# An antibody Fv against a charged helical surface

This site asks a binder to cover hydrophobic and aromatic side chains while satisfying the acidic and basic groups among them, since burying an unpartnered charge is costly. The target is a four helix bundle protein from a Candidatus Saccharibacteria bacterium. The structures here are models, so read every effect on binding as a prediction.

Target sequence: MEGNSNDKPARSFKDLRVWQESYKLSIGIYKLCDSFPAHERYGLSSQMCRAAVSVSSNIAEGFGRRSAKEKDQFYSMANGSLTELENQILIARGINYATDKVAEKYLEQCATVHKMLITLQKVNKNRS

Starting Fv: VH: QVQLTESGPGLVAPSQSLSITCTVSGFSLKDSAVHWVRQPPGKGLEWLVVIDDYGKTYYNSALKSRLSISKDNSKSQVFLKMNSLQTDDTAMYYCARDNRFGYWGQGTTLTVSS VL: DIELTQSPATLSVTPGDSVSLSCRASQSNGLELHWYQQKSHESPRLLIKYAIIRLSGIPSRFSGSGSGTDFTLSINSVETEDFGMYFCQQFDNGQETFGGGTKLEIK

Modelled complex:
Amino acid sequence: MEGNSNDKPARSFKDLRVWQESYKLSIGIYKLCDSFPAHERYGLSSQMCRAAVSVSSNIAEGFGRRSAKEKDQFYSMANGSLTELENQILIARGINYATDKVAEKYLEQCATVHKMLITLQKVNKNRS
Amino acid sequence: QVQLTESGPGLVAPSQSLSITCTVSGFSLKDSAVHWVRQPPGKGLEWLVVIDDYGKTYYNSALKSRLSISKDNSKSQVFLKMNSLQTDDTAMYYCARDNRFGYWGQGTTLTVSS
Amino acid sequence: DIELTQSPATLSVTPGDSVSLSCRASQSNGLELHWYQQKSHESPRLLIKYAIIRLSGIPSRFSGSGSGTDFTLSINSVETEDFGMYFCQQFDNGQETFGGGTKLEIK
Repeated sequence: MEGNSNDKPARSFKDLRVWQESYKLSIGIYKLCDSFPAHERYGLSSQMCRAAVSVSSNIAEGFGRRSAKEKDQFYSMANGSLTELENQILIARGINYATDKVAEKYLEQCATVHKMLITLQKVNKNRS
Repeated sequence: QVQLTESGPGLVAPSQSLSITCTVSGFSLKDSAVHWVRQPPGKGLEWLVVIDDYGKTYYNSALKSRLSISKDNSKSQVFLKMNSLQTDDTAMYYCARDNRFGYWGQGTTLTVSS
Repeated sequence: DIELTQSPATLSVTPGDSVSLSCRASQSNGLELHWYQQKSHESPRLLIKYAIIRLSGIPSRFSGSGSGTDFTLSINSVETEDFGMYFCQQFDNGQETFGGGTKLEIK
């Protein structure tokens, strides 16, 4: 696993940059949803927070699986949750719960996590 | 400055009904949800009910049959009613503003006794 | 329905000690876990929301961690004003649930 070189494989999902970025995204989404009208606590706010947490949760779960097939299944679920969250951010912008600037910030974070997740899936697929 | 103030009867006989009022200031009931939470003497917190900014209500499922909540936005008041009181309903009753219970009233004590 | 189990029930410490208070949820609910302090004869006070977000005005010695079912409130170097009750709380499916509390008391 590890030698004397400075190249070290990830020891925990917490070492994965994609997990770190998805975690930051989750925190941001919880903060954003606090600003939504109170009645959305039972609607859009709840849905967005669940979608955001599911991204990082599925990355962590996939990291902990032994087989490349199982890892890919969880990383694919993380991608699905990320798409759901992206849609919900667009809805929030469309109904004026988020400003264009705030929505753009979170959409950019979603795009970053998406790129990293695709890379993670490619790396996982190429391993034997 | 956000404030919530509870007022109630203090003492009520068993089998009767409780009516208590939460008067709010520093925010509008059209923009926020208000909860009721109780705490029996020496015990923990028990959530009772919420009325949201649209007037929709959600109840503690274990107590739903005995509770009702309403509000008057123009008077900045939220009303809790609880039926069929028993001695174990004796508690401090708080109202609190939602989006994370960041503001609480000082509470009003209800004693249910003969 | 979610149940929240707080442990220990009582934690006796000397000012300056560092402590951790535990809250275990019966089901996973992401970061939906909030921490409150209640001093004697006072209303509860929100300290931490969404497991990790410290409210403005809360001293930095307070921090939250965890996700899913296992959550921790940490207090680095307890001060005399920190003694009191600590409650965790969660929202799920239209229900708000409080834990039973941990009493932090002077040794």

Numbering is sequential along each chain. Binder residues and mutations carry VH or VL, and unlabelled residues are the target's. Each round mutates the parent, the best design so far.

At the start, VH CDR-H2 meets A38, H39 and the loop residue Y42. The third CDRs of both chains surround R41, and VL D92 pairs with R50. VL CDR-L1 and CDR-L2 lie along the helix bearing Y23, I27, Y30, K31 and D34.

## CDR-H2 and H39

Round 1 makes VH D52N, D53G, Y58A and D98Y, and this variant is probably a far weaker binder than the parent. In the parent, VH D52 rests on H39, VH D53 hydrogen bonds to its side chain and backbone, VH Y58 lies against Y42, and VH D98 pairs with R41. The variant has no reliable pose. Glycine and alanine cannot replace those side chains, and tyrosine cannot form a salt bridge, so several losses may add up.

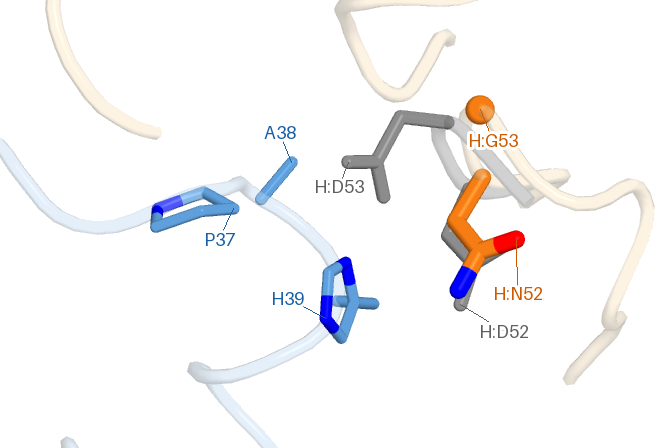
VH D53G and D52N near P37, A38 and H39, overlaid on the parent's pose, with old side chains gray, new ones orange and target residues blue. These views use one predicted model apiece and draw its polar contacts as dashes; a bond that most other predictions lack is treated as absent in the text.

Round 2 looks at VH D53F with VL L31I, and the predicted call is sharply reduced binding. The complex cannot be modelled with confidence. Phenylalanine lacks the oxygens that VH D53 offers H39. VL L31 sits against I27 and Y30, with a backbone hydrogen bond to Y30, and branching closer to the backbone might disturb that fit.

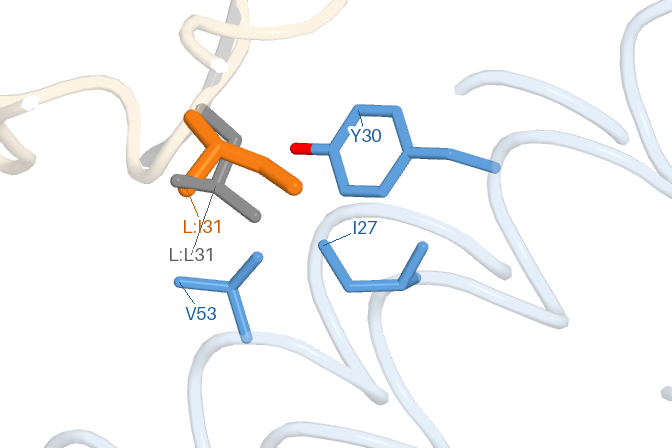
VL L31I beside I27, Y30 and V53, overlaid on the parent's pose.

## CDR-H3 between D34 and R41

With VH D52E, D98K and N99R plus VL Y50H applied in round 3, binding is presumably much reduced. Again no convincing pose emerges. The salt-bridging VH D98 and VH N99, which only grazed D34 and A38, both become basic, plausibly repelling R41. The variant also lengthens VH D52 beside H39 and replaces VL Y50, which covered Y30 and hydrogen bonded to D34.

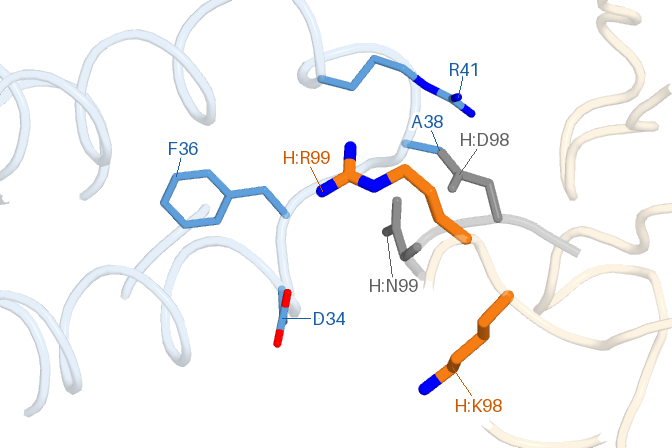
VH N99R and D98K with D34, F36, A38 and R41.

Round 4 modifies the binder through VH R100I and VL N93D, and its predicted affinity rises. VH R100 held a positive charge close to R41, whereas the neutral isoleucine just brushes D34 and R41. VH N99 now settles against A38. VL 93 has no persistent contact before or after, so relief of repulsion is the likelier explanation, though the mutations are not tested apart. Both pass into the new parent.

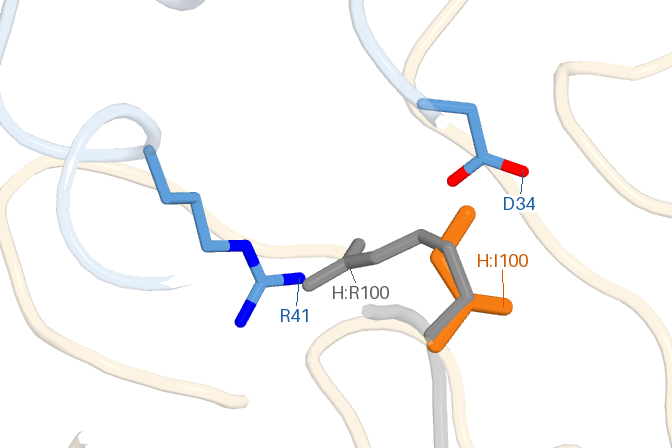
VH R100I with D34 and R41.

## The hydrophobic contacts of CDR-L1 and CDR-L3

Round 5 brings VL L31F and F91D, and the variant's modelled grip is far looser than before. In this parent, VL L31 lies against Y23 and Y30, and VL F91 against R41 and Y42. The variant cannot be placed reliably. A rigid ring may crowd the leucine's spot, while aspartate, though complementary to R41 in charge, gives up a broad packing surface.

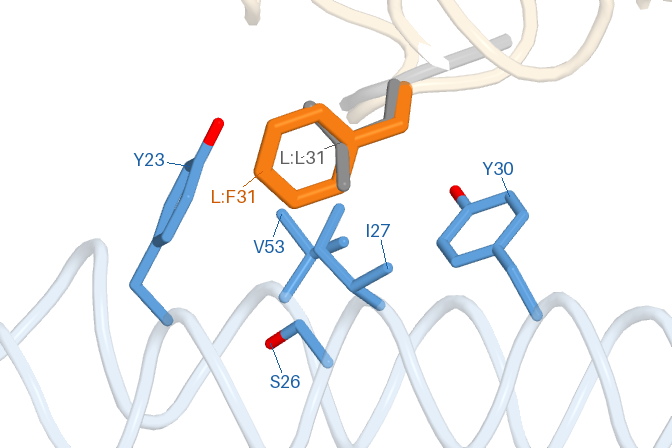
VL L31F among Y23, S26, I27, Y30 and V53.

Round 6 combines VH Y54R and G102D with VL L31M and F91N, probably giving a much weaker binder than the parent. With no trustworthy pose, only the old contacts guide us. The rings on H39 (VH Y54) and on R41 and Y42 (VL F91) both go, and the side chain against Y23 and Y30 changes shape. VH G102 has no stable contact, but replacing a glycine could strain its loop. The blame cannot be apportioned.

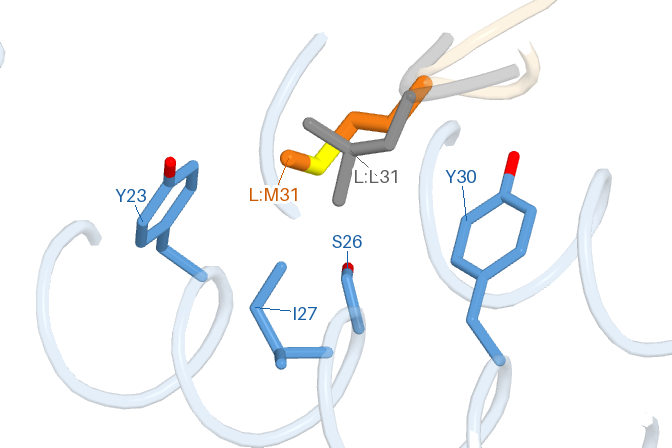
VL L31M with Y23, S26, I27 and Y30.

For round 7, VH D31S, S32Y and Y54R with VL F91I, the prediction is a large drop in binding. VH S31 and Y32 merely skim A38, while VH R54 stays on H39 and adds a hydrogen bond. VL I91 hardly reaches R41 and Y42. VL E96 loses its salt bridge to R41, and VH N99 loses its A38 contact and its backbone hydrogen bond to R41. I suspect the phenylalanine helps organize this cluster.

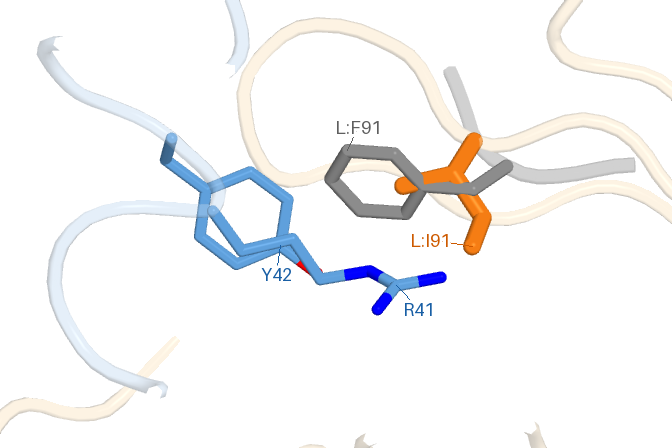
VL F91I beside R41 and Y42.

## From H39 to the helix face

With VH D53Q and Y54Q in round 8, binding is presumably greatly reduced. Both parent residues touch H39, and the variant finds no dependable pose. Glutamine can hydrogen bond, but it is longer than aspartate, uncharged, and without tyrosine's flat face, so the fit around the histidine probably suffers.

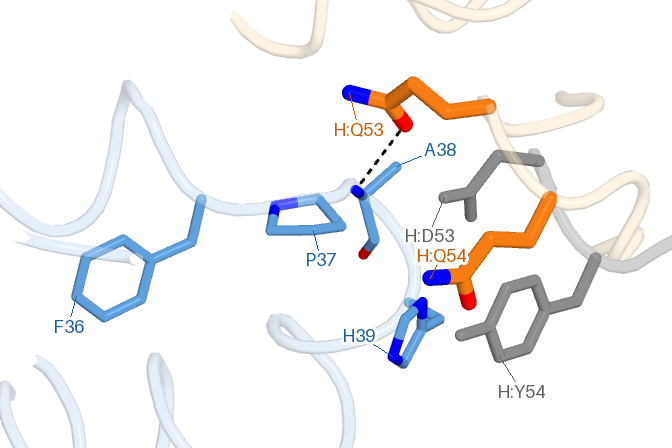
VH D53Q and Y54Q near F36, P37, A38 and H39.

Round 9 introduces VH I100N with VL L31M, I53M and G94K, and computed affinity rises. VH N100 hydrogen bonds to D34, which isoleucine only grazed, and remains neutral near R41. VL M31 keeps the backbone hydrogen bond to Y30 and spans Y23, I27 and Y30, perhaps because its unbranched chain adapts to the surface. Its presence in round 6 was evidently not enough to explain that result.

VL M53 keeps the isoleucine's contacts with I27 and K31, and VL K94 lies against Y42, which glycine scarcely reached. VL F91 also picks up S46 and VL E96 hydrogen bonds to Y42, although VH N99 no longer packs against A38. The credit belongs to the set, and all four mutations enter the parent.

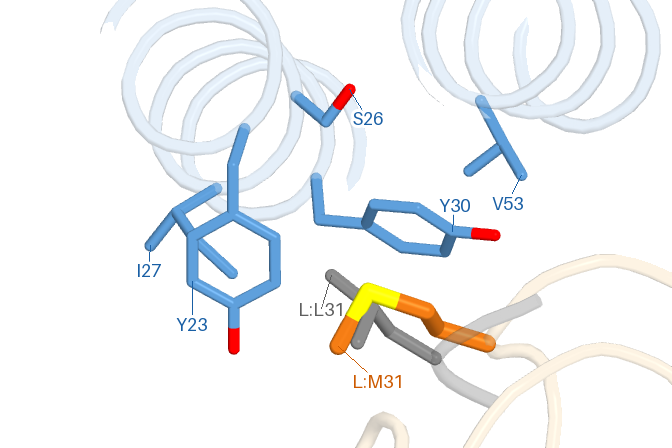
VL L31M with Y23, S26, I27, Y30 and V53.

## Polar contacts from D34 to R50

Round 10 makes VH D53N, Y54N and N99S with VL Y50F, and the predicted grip is much looser. Both new asparagines hydrogen bond to H39, but VH 53 leaves A38. VH S99 still touches R41, without the asparagine's hydrogen bonds to it and to the A38 backbone. VL F50 still covers Y30 and D34 but has no hydroxyl for D34. CDR-L3 also loses contacts with Y42 and S46. Conservative mutations seem to be costly when they strip polar anchors.

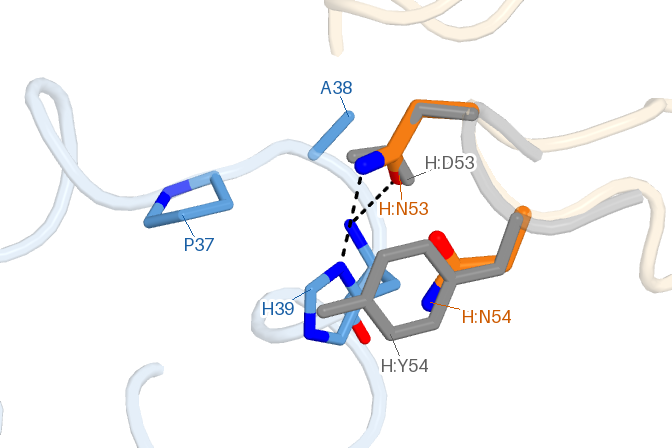
VH D53N and Y54N beside P37, A38 and H39.

Round 11 tries VH Y54R with VL F91N, K94E and E96Q, and the variant is probably weaker than the parent, by less than the other setbacks so far. VH R54 again hydrogen bonds to H39, VL E94 stays on Y42, and VL I52 gains Y23. However, VL N91 keeps only R41, releasing Y42 and S46. VL Q96 retains the hydrogen bond to Y42 but not the salt bridge, and VH N99 loses its backbone bond to R41. A poorer enclosure of that arginine is a reasonable reading.

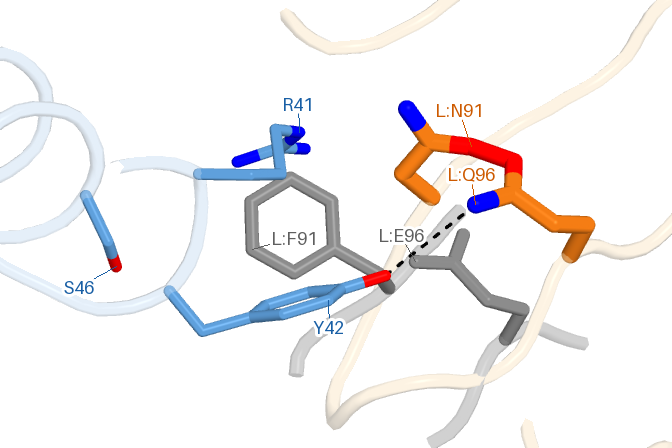
VL F91N and E96Q with R41, Y42 and S46.

Round 12 looks at VH D52H with VL G30R, Y50L and D92A, and the predicted call is a steep loss of binding. No credible pose remains. Leucine cannot reproduce VL Y50's hydrogen bond to D34, nor alanine VL D92's salt bridge to R50. The mutations also add bulk beside H39 and where VL G30 brushed Y30 and V53.

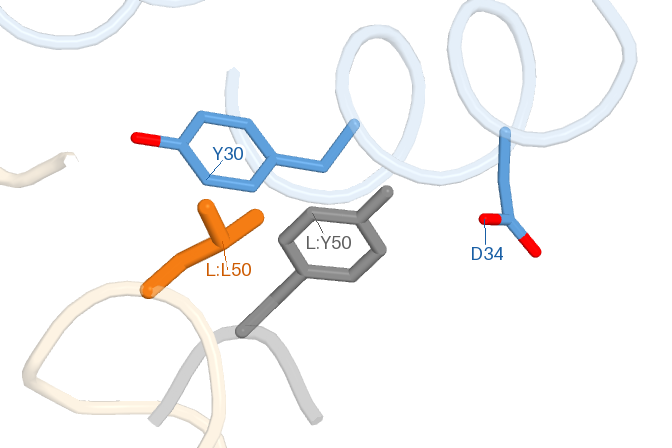
VL Y50L with Y30 and D34.

## The H39 to Y42 segment

With VH D53R and Y58K plus VL F91V and E96N in round 13, binding is presumably far weaker. The placement is again uncertain. The acids that met H39 and R41 are gone, as are the rings of VH Y58 and VL F91 against Y42. Added positive charge near R41 may compound these losses.

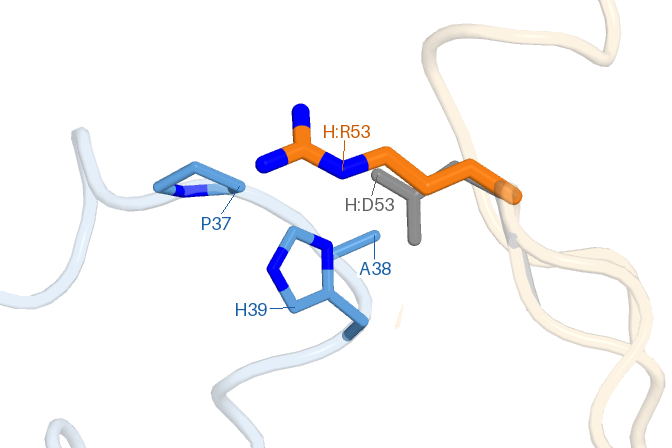
VH D53R near P37, A38 and H39, overlaid on the parent's pose.

Round 14 modifies the binder through VH Y54Q and Y58W, and expected affinity falls steeply. Yet VH Q54 stays on H39 and gains a hydrogen bond, and VH W58 still lies against Y42. These contacts do not explain the drop.

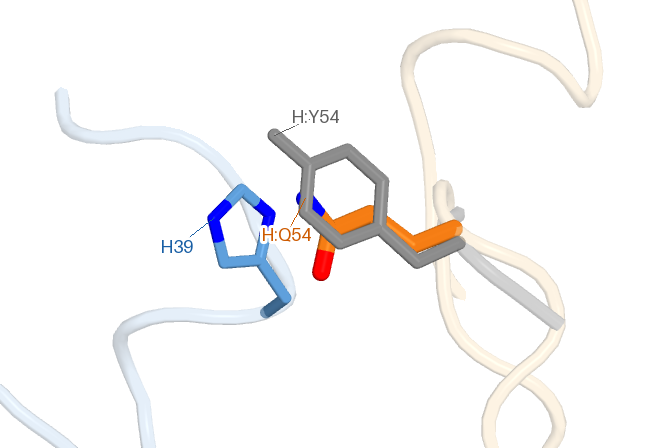
VH Y54Q beside H39.

## What the target wants

The best design is the round 9 variant, predicted to bind better than the start, with a confidently modelled interface. It carries VH R100N and VL L31M, I53M, N93D and G94K.

Final Fv: VH: QVQLTESGPGLVAPSQSLSITCTVSGFSLKDSAVHWVRQPPGKGLEWLVVIDDYGKTYYNSALKSRLSISKDNSKSQVFLKMNSLQTDDTAMYYCARDNNFGYWGQGTTLTVSS VL: DIELTQSPATLSVTPGDSVSLSCRASQSNGMELHWYQQKSHESPRLLIKYAIMRLSGIPSRFSGSGSGTDFTLSINSVETEDFGMYFCQQFDDKQETFGGGTKLEIK

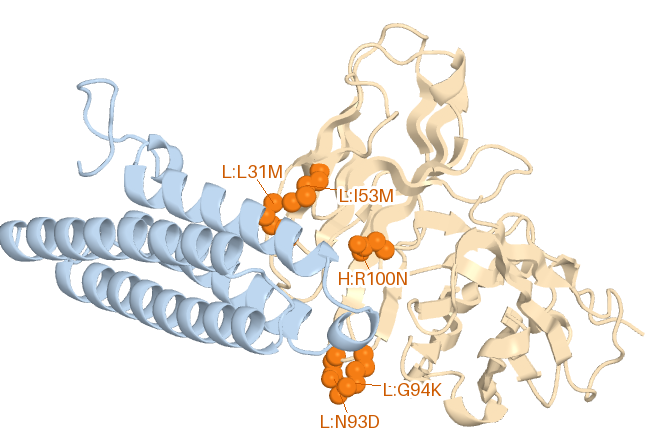
The whole final complex, with the target pale blue, the binder pale orange and side chains that differ from the start as orange spheres.

Every round changes several residues, so preferences at single positions are inferences. Around R41 and Y42, the predictions favor aromatics at VL 91 and VH 58 (tyrosine there), an acid at VL 96, asparagine at VH 99, and a side chain at VL 94 that reaches Y42. At H39 they favor keeping VH D52, D53 and Y54, since extra hydrogen bonds from VH 54 never accompany a predicted gain.

D34 is best served by VL K49, the hydroxyl of VL Y50 and a neutral donor at VH 100, and R50 by VL D92 and N29. The helix face from Y23 to K31 suits flexible hydrophobic side chains at VL 31 and 53. The models argue against basic residues in CDR-H3 near R41, against shrinking VL F91, and against removing the polar groups that meet D34, H39 and R41.